# Editing a helical minibinder against EspC

The starting design is an 83-residue minibinder whose two helices, joined by a short loop, lie along a largely hydrophobic face of its helical target, the excreted virulence factor EspC from Propionibacteriales.

Target sequence: MSKRVSPEEIRASATELEKVADRLDDEFDAFLNRVYDIGPAAGEAEMVGQVVGSGLDEAEVVVIEAVESVVDGLHWFVEALRIMADTYEAAEDQNVQHVEEAWPGD

Starting binder: SDALVKAIKNLKDIEDIVSDQIKHMEKEKKKIKKAIKAAAKYPPLRDLAEEALDPVDNTISSLKDYKEQIKEKKKKLKKALKN

The two are predicted to dock like this:
């Protein structure tokens, strides 16, 4: 049994994470549209709408920022994985006489 | 009174949509954990992979807090309806 890091396995991870990031981006836009469609209806009576709308808008902003952080973070991680896979693949293709500098992950 | 009843119903509908989104986020968290499993075997990538999960947990917490605020508003409107 051998536990090695495979560039192909790392790239597969990156592809699956990219799919998750894109799906979250799309699903969250749909979520916001569903909530927004109901929210204005909940506030059509001016006095009641002010009670319902205040505070909830702040919570919505917090949720939006959190999801944007997830989507952005996943895309950054996808890029890091792809760079790492390329680095390992290049190191495997080179002569091992340059081991100490070829293996830092830079 | 009709406005209060409609607001309570709309808050219930929003609460259900938020609950669905929480469940979707938990499913996506499992997919993220599965997808990073190979990277987690390698120490430099393991720290990065664990950091990728923090924003997901923060989002789930934010959605749960949003749901609790909806419940609180709904409770206040129900009290106003009784008076």
């Amino acid at each position: 049994m051998s536990k090695r890091v495979s560039p192909e396995e790392i790239r597969a991870s990156a592809t699956e994470l990219e799919k998750v990031a894109d799906r979250l981006d799309d699903e969250f836009d749909a979520f916001l549209n569903r909530v927004y469609d109901i929210g204005p209806a909940a506030g059509e009576a001016e006095m009641v709408g002010q009670v319902v709308g205040s505070g909830l808008d702040e919570a919505e902003v917090v949720v939006i920022e959190a999801v944007e952080s997830v989507v952005d973070g996943l895309h950054w991680f996808v890029e890091a994985l792809r760079i790492m896979a390329d680095t390992y693949e290049a190191a495997e293709d080179q002569n091992v006489q340059h081991v100490e500098e070829a293996w830092p992950g830079d | 009174s009709d406005a209060l009843v409609k607001a309570i119903k709309n808050l219930k509908d929003i609460e259900d949509i938020v609950s669905d989104q929480i469940k979707h986020m938990e499913k996506e968290k499992k997919k993220i954990k599965k997808a990073i499993k190979a990277a987690a075997k390698y120490p430099p990538l393991r720290d990065l992979a664990e950091e990728a999960l923090d924003p997901v947990d923060n989002t789930i917490s934010s959605l749960k807090d949003y749901k609790e605020q909806i419940k609180e508003k709904k409770k206040k409107l129900k009290k106003a309806l009784k008076n």

The binder's first helix runs past target Ile38, Phe31 and Leu17, and its second returns over target Phe77, Val70 and Val63. All structures and binding effects here come from computation rather than measurement. Edits are always to the binder, and each mutant is compared with the parent sequence, the best design up to that point.

## Isoleucine 36 to leucine

Does this mutant lose affinity for the target? No, predicted affinity is preserved. Leucine keeps isoleucine's contact with target Leu17 and also reaches Phe77, but exchanging these similar hydrophobic side chains brings no clear benefit. The parent sequence stands.

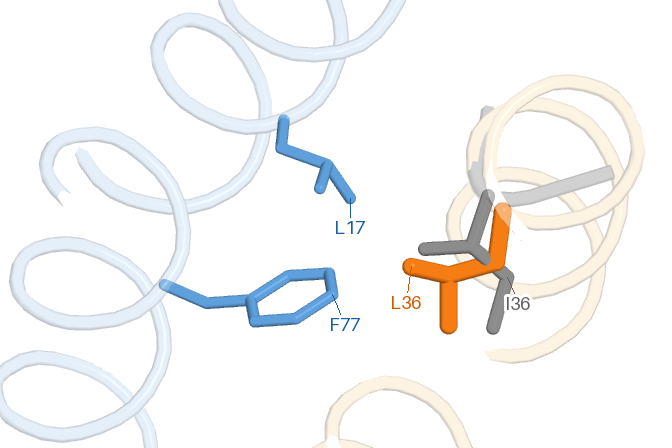
Isoleucine 36 (gray) to leucine (orange), with target Leu17 and Phe77 in blue. Throughout, dashed lines are the polar contacts of just the one model drawn; the discussion ignores those that don't recur across predictions.

## Glutamine 21 to glutamate

What happens to binding with glutamate at position 21? Predicted binding increases, and the edit is carried forward. Both side chains rest against target Phe31. Elsewhere, binder Ile70 meets target Leu56, while contacts with target Val20 and Ala66 are lost. These shifts do not explain why the added negative charge helps.

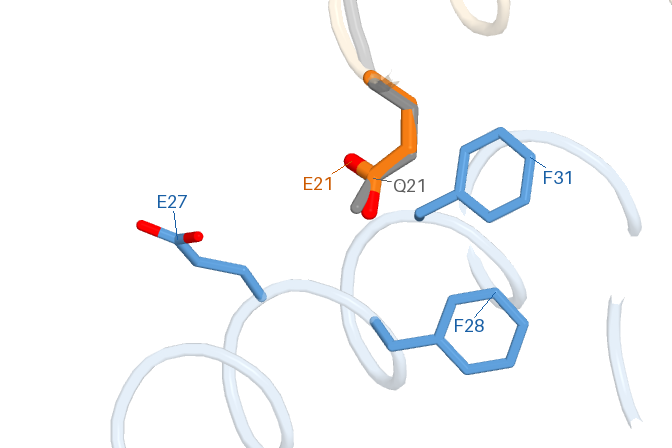
Glutamine 21 to glutamate, with target Glu27, Phe28 and Phe31.

## Alanine 49 to isoleucine

Will this edit let the binder engage the target more strongly? No, less strongly in the prediction, so it is dropped. Alanine sits against target Phe77, whereas isoleucine meets target Val67 in a different binding arrangement. A side chain that branches next to the backbone may fit poorly in the original one.

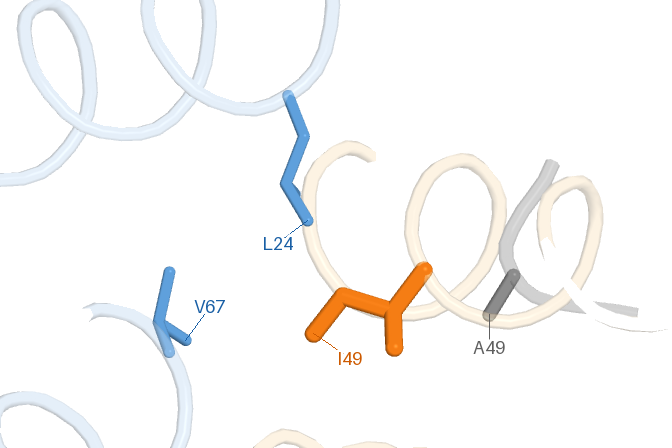
Alanine 49 to isoleucine, with target Leu24 and Val67 and the old binder overlaid on the new pose.

## Alanine 39 to isoleucine

Does isoleucine at position 39 cost affinity? No, the mutant gains predicted affinity and becomes the parent sequence. Alanine only grazes target Ser13 and Leu81, while isoleucine settles against both and against Ile10. The larger hydrophobic side chain probably fills unused space, although contacts also shift elsewhere.

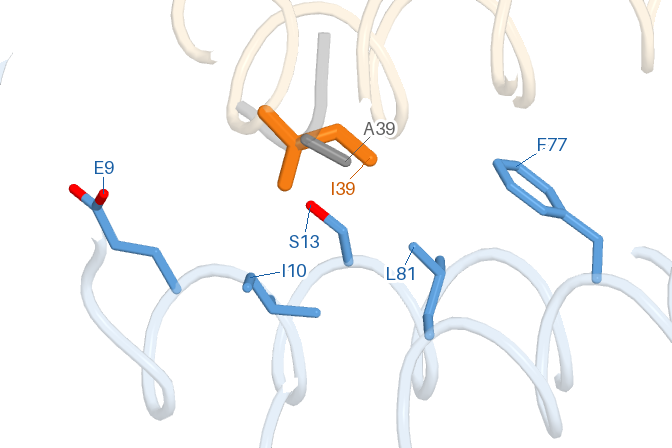
Alanine 39 to isoleucine, with target Ile10, Ser13 and Leu81.

## Aspartate 13 to phenylalanine, glutamate 28 to methionine, tyrosine 66 to arginine and leucine 77 to phenylalanine

What do these four edits do to binding? Predicted binding falls sharply, and none is kept. In the parent sequence, Asp13 meets target Ile38, Glu28 forms a salt bridge with target Arg23, Tyr66 covers target Leu56, Ala59, Glu60 and Val63, and Leu77 touches target Val51 and Val52.

The mutant cannot be placed reliably, so its contacts are unknown. Putting charged arginine on a mostly nonpolar patch may be costly, but no single edit can be blamed.

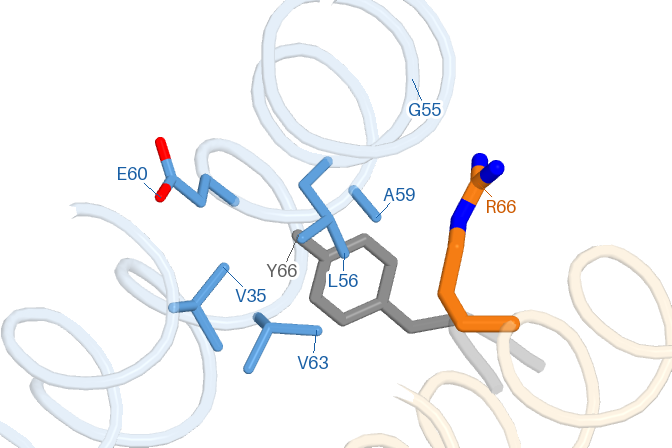
Tyrosine 66 to arginine, with target Leu56, Ala59, Glu60 and Val63.

## Isoleucine 36 to valine

Will valine at position 36 give a stronger hold? No, the modelled hold is about as strong, and isoleucine stays. It has no consistent contact in the current parent sequence, while valine touches target Leu17. The position seems indifferent among similar aliphatic side chains.

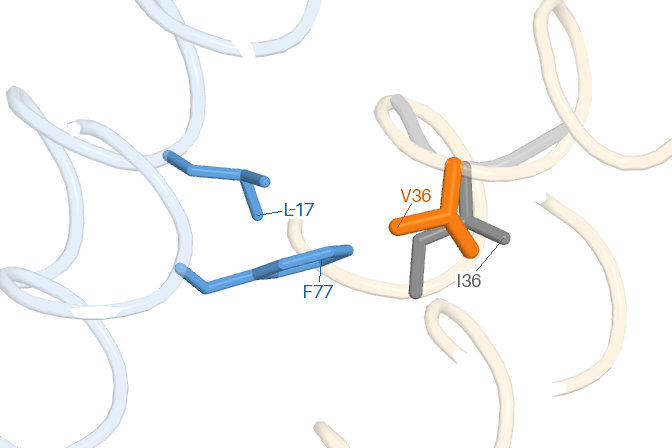
Isoleucine 36 to valine, with target Leu17 and Phe77.

## Aspartate 13 to isoleucine, tyrosine 42 to aspartate, alanine 49 to tyrosine and leucine 63 to isoleucine

Does this combination lose affinity? No, computed affinity is preserved, and the parent sequence is unchanged. Binder positions 13 and 63 still meet target Ile38 and Val63, respectively. Position 42 trades hydrogen bonds with target Glu9 and the Ser6 backbone for one with Tyr88, and position 49 loses target Phe77. Gains and losses may cancel.

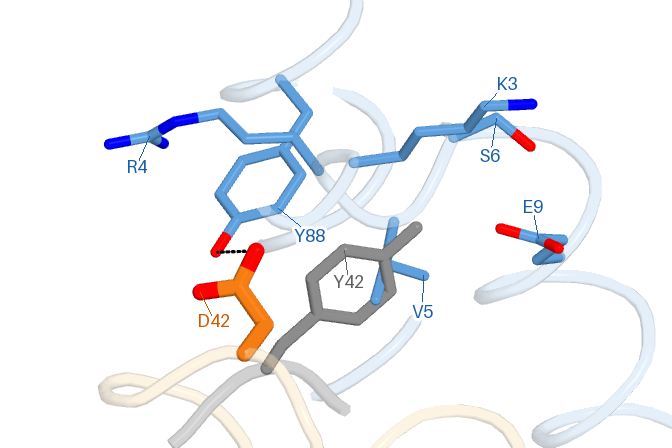
Tyrosine 42 to aspartate, with target Val5, Ser6, Glu9 and Tyr88.

## Aspartate 20 to glutamate

What happens when glutamate replaces this aspartate? Predicted binding stays put, and the edit is left behind. The longer side chain turns a marginal contact with target Arg34 into a salt bridge. Such pairs often add little, perhaps because water already satisfies both charges.

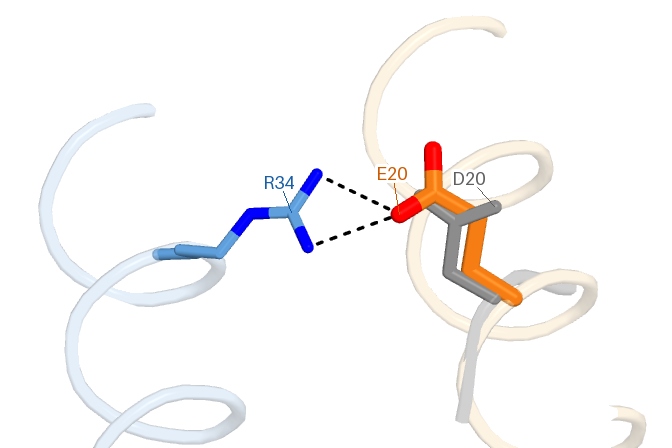
Aspartate 20 to glutamate, with target Arg34.

## Serine 62 to leucine

Will leucine here let the binder engage more strongly? No, about as strongly in the model, so serine remains. Serine touches target Val63, while leucine reaches Val62 instead, and binder Pro55 loses target Val70. The extra hydrophobic bulk appears only to relocate packing.

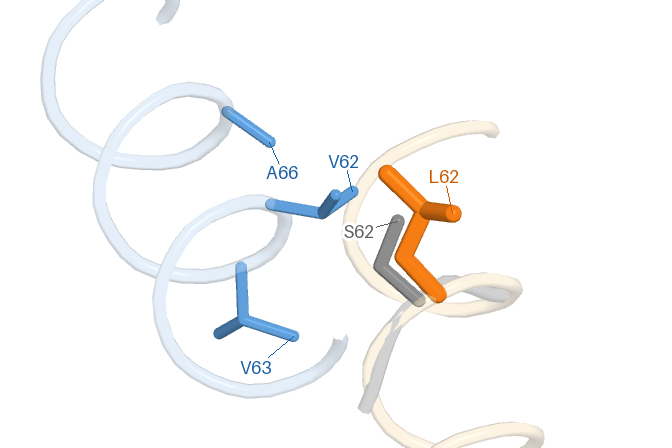
Serine 62 to leucine, with target Val62, Val63 and Ala66.

## Leucine 45 to valine

Does the valine 45 mutant lose affinity? No, predicted affinity holds, and the parent sequence stands. Leucine lies against target Ile10 and Met84, and valine against Leu81, so one nonpolar contact may stand in for the others. Binder Tyr42 also loses its hydrogen bond to target Glu9 without evident cost.

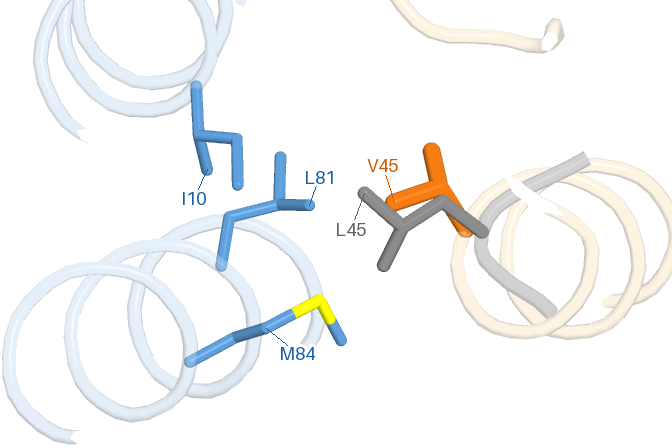
Leucine 45 to valine, with target Ile10, Leu81 and Met84.

## Leucine 48 to tyrosine

How does binding respond to tyrosine at position 48? Computed binding stays level, and leucine is retained. Leucine touches target Phe77 and Met84, while tyrosine keeps only Phe77. Pairing aromatic rings offers no apparent advantage here.

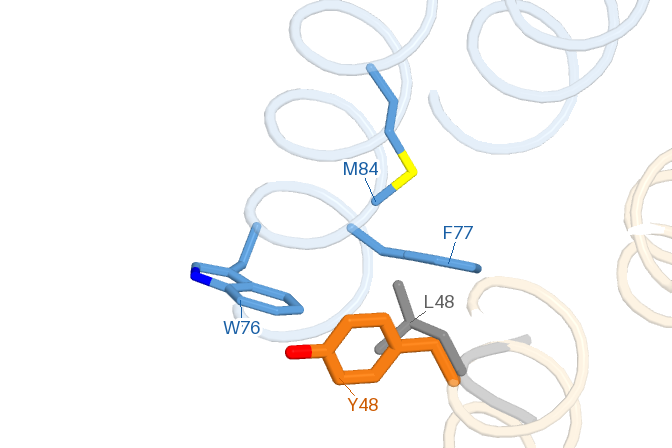
Leucine 48 to tyrosine, with target Trp76, Phe77 and Met84.

## Lysine 73 to tyrosine

Will this edit strengthen the interaction? No, predicted strength is about the same, and lysine stays. Both residues lie against target Val52 and Leu56. Tyrosine adds target Gly55 but gives up a hydrogen bond to the Val52 backbone, and binder Leu77 loses its packing, which suggests an even trade.

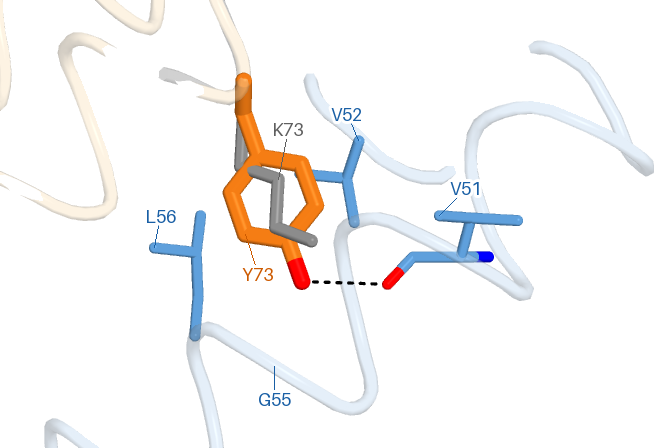
Lysine 73 to tyrosine, with target Val52, Gly55 and Leu56.

## Glutamate 21 to valine, alanine 49 to valine, serine 62 to tyrosine and glutamine 69 to alanine

Does this mutant lose affinity? Yes, predicted affinity is lost, and the edits are discarded. Binder Val21 and Val49 keep target Phe31 and Phe77, respectively, Tyr62 moves from target Val63 to Val62 and Ala66, and position 69 remains peripheral. Removing the favorable glutamate or again placing a branch near the backbone at position 49 could be responsible, but their effects cannot be separated.

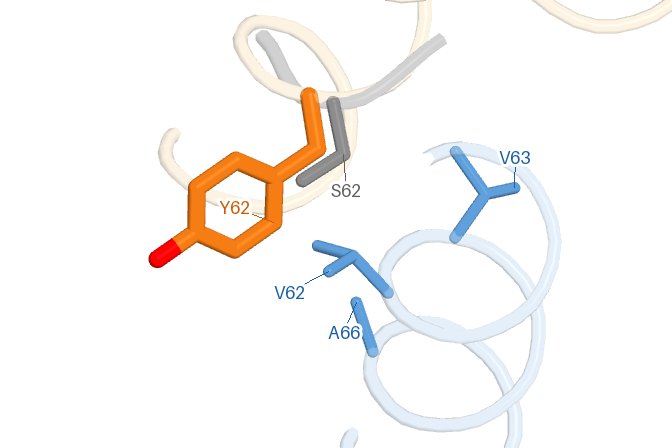
Serine 62 to tyrosine, with target Val62, Val63 and Ala66.

## Glutamate 28 to valine

What happens to binding with valine at position 28? It stays put in the prediction, and the edit is not adopted. Valine keeps target Leu24 but loses Val20 and the salt bridge to Arg23. It also removes a negative charge close to target Glu27, which may offset those losses.

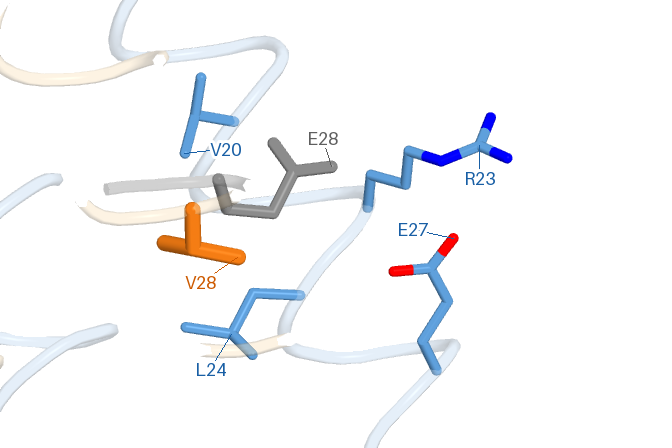
Glutamate 28 to valine, with target Val20, Arg23, Leu24 and Glu27.

## Alanine 7 to glycine

Does glycine here cost affinity? No, modelled affinity is preserved, though the parent sequence keeps alanine. Without the methyl group that rests on target Val48, the residue only brushes Val48 and Val52. This contact near the end of the interface seems to contribute little.

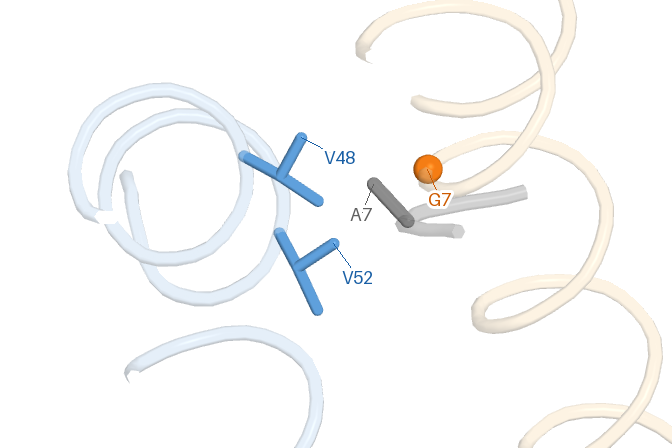
Alanine 7 to glycine, with target Val48 and Val52.

## Glutamine 69 to asparagine

Will asparagine let the binder hold on more strongly? No, it is expected to hold about as strongly, and glutamine remains. Glutamine skims target Gly55, Leu56 and Ala59, while the shorter amide sits against Ala59. Binder Lys73 meanwhile loses its hydrogen bond to target Val52, possibly cancelling any gain.

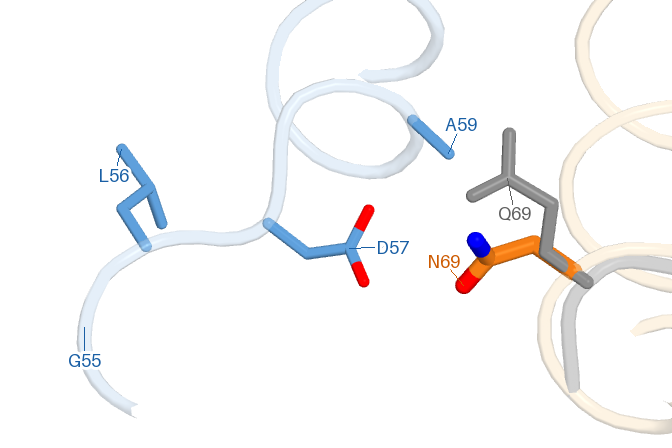
Glutamine 69 to asparagine, with target Gly55, Leu56 and Ala59.

## Isoleucine 32 to proline, isoleucine 39 to aspartate, lysine 41 to aspartate and proline 43 to isoleucine

What happens when these edits arrive together? Predicted binding decreases greatly, and all are dropped. Binder Pro32 keeps target Leu17 and Leu74 but loses Val20. Binder Asp39 leaves target Ile10, Ser13 and Leu81, and Asp41 lacks lysine's salt bridge to target Glu9. Position 43 has no lasting contact either way.

Proline tends to disrupt helices, and a charge is poorly suited to a hydrophobic pocket. Both are plausible causes, though neither is tested alone.

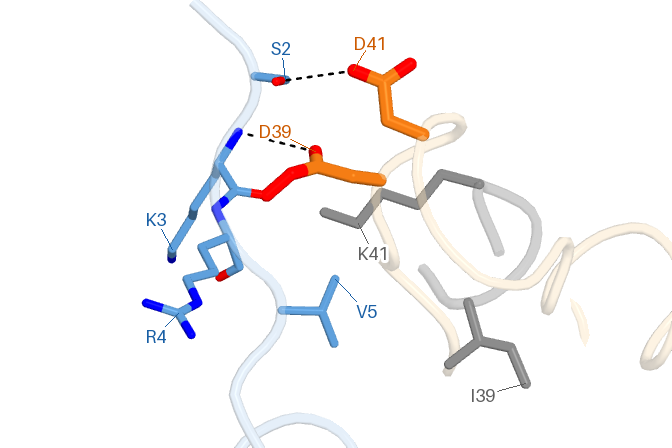
Isoleucine 39 and lysine 41 to aspartate, with target Ser2 through Val5 and the old binder overlaid on the new pose.

## Isoleucine 17 to valine, methionine 25 to phenylalanine, alanine 52 to arginine and serine 62 to alanine

Will this set let the binder engage more strongly? Yes, more strongly in the prediction, and the mutant becomes the parent sequence. Methionine scarcely reaches target Leu24, whereas phenylalanine lies against both Leu24 and Val67. Binder Val17 keeps target Phe31 and Arg34 but loses Ile38, positions 52 and 62 retain target Phe77 and Val63, respectively, and binder Ile39 gains target Phe77. The new ring may fill a hydrophobic gap, but the gain belongs to the set as a whole.

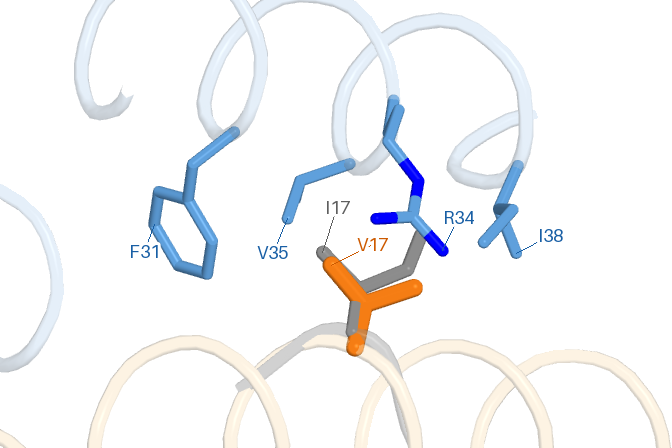
Isoleucine 17 to valine, with target Phe31, Arg34 and Ile38.

## Alanine 35 to glycine

Does the glycine 35 mutant lose affinity? No, predicted affinity is preserved, and the parent sequence stands. Glycine gives up alanine's contact with target Leu17 but keeps the hydrogen bond to target Ser13, which comes from the binder's backbone and needs no side chain.

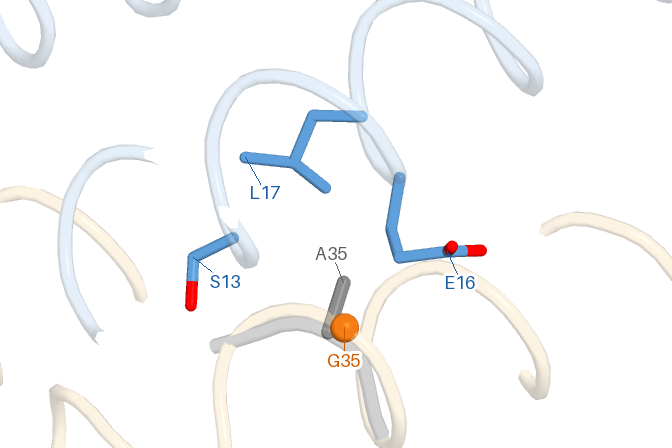
Alanine 35 to glycine, with target Ser13, Glu16 and Leu17.

## The resulting design and what EspC favors

The best design overall: SDALVKAIKNLKDIEDVVSDEIKHFEKEKKKIKKAIKAIAKYPPLRDLAEERLDPVDNTISALKDYKEQIKEKKKKLKKALKN

It carries glutamine 21 to glutamate, alanine 39 to isoleucine, isoleucine 17 to valine, methionine 25 to phenylalanine, alanine 52 to arginine and serine 62 to alanine. It is predicted to bind far better than the starting design, with a confidently modelled interface.

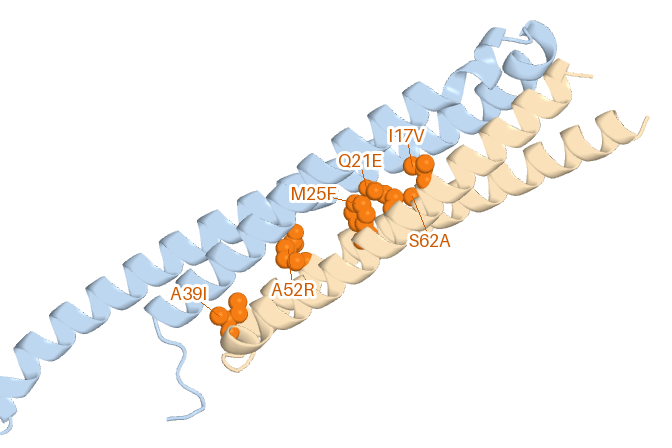
The final complex, with the target pale blue, the binder pale orange and side chains that differ from the start as orange spheres.

The predictions favor a long, mostly nonpolar face across both binder helices. On the first, Ile14 and Val18 cover the target from Phe31 to Ile38, Phe25 spans target Leu24 and Val67, and Ile32 meets target Leu17, Val20 and Leu74. On the second, Leu45, Leu48 and a small Ala49 cover the target from Phe77 to Met84, Val56 meets target Val70, and aromatic Tyr66 lies across target Leu56, Ala59 and Val63. The best-supported individual choices are hydrophobic isoleucine at position 39, beside target Ile10 and Leu81, and glutamate at position 21.

Hydrophobic swaps at binder positions 36, 45 and 48 make little predicted difference, as does adding a salt bridge at 20 or removing one at 28. The predictions disfavor isoleucine at 49. Less certainly, because the evidence comes from combined edits, they also argue against valine there, proline at 32, and charged side chains at 39 or 66.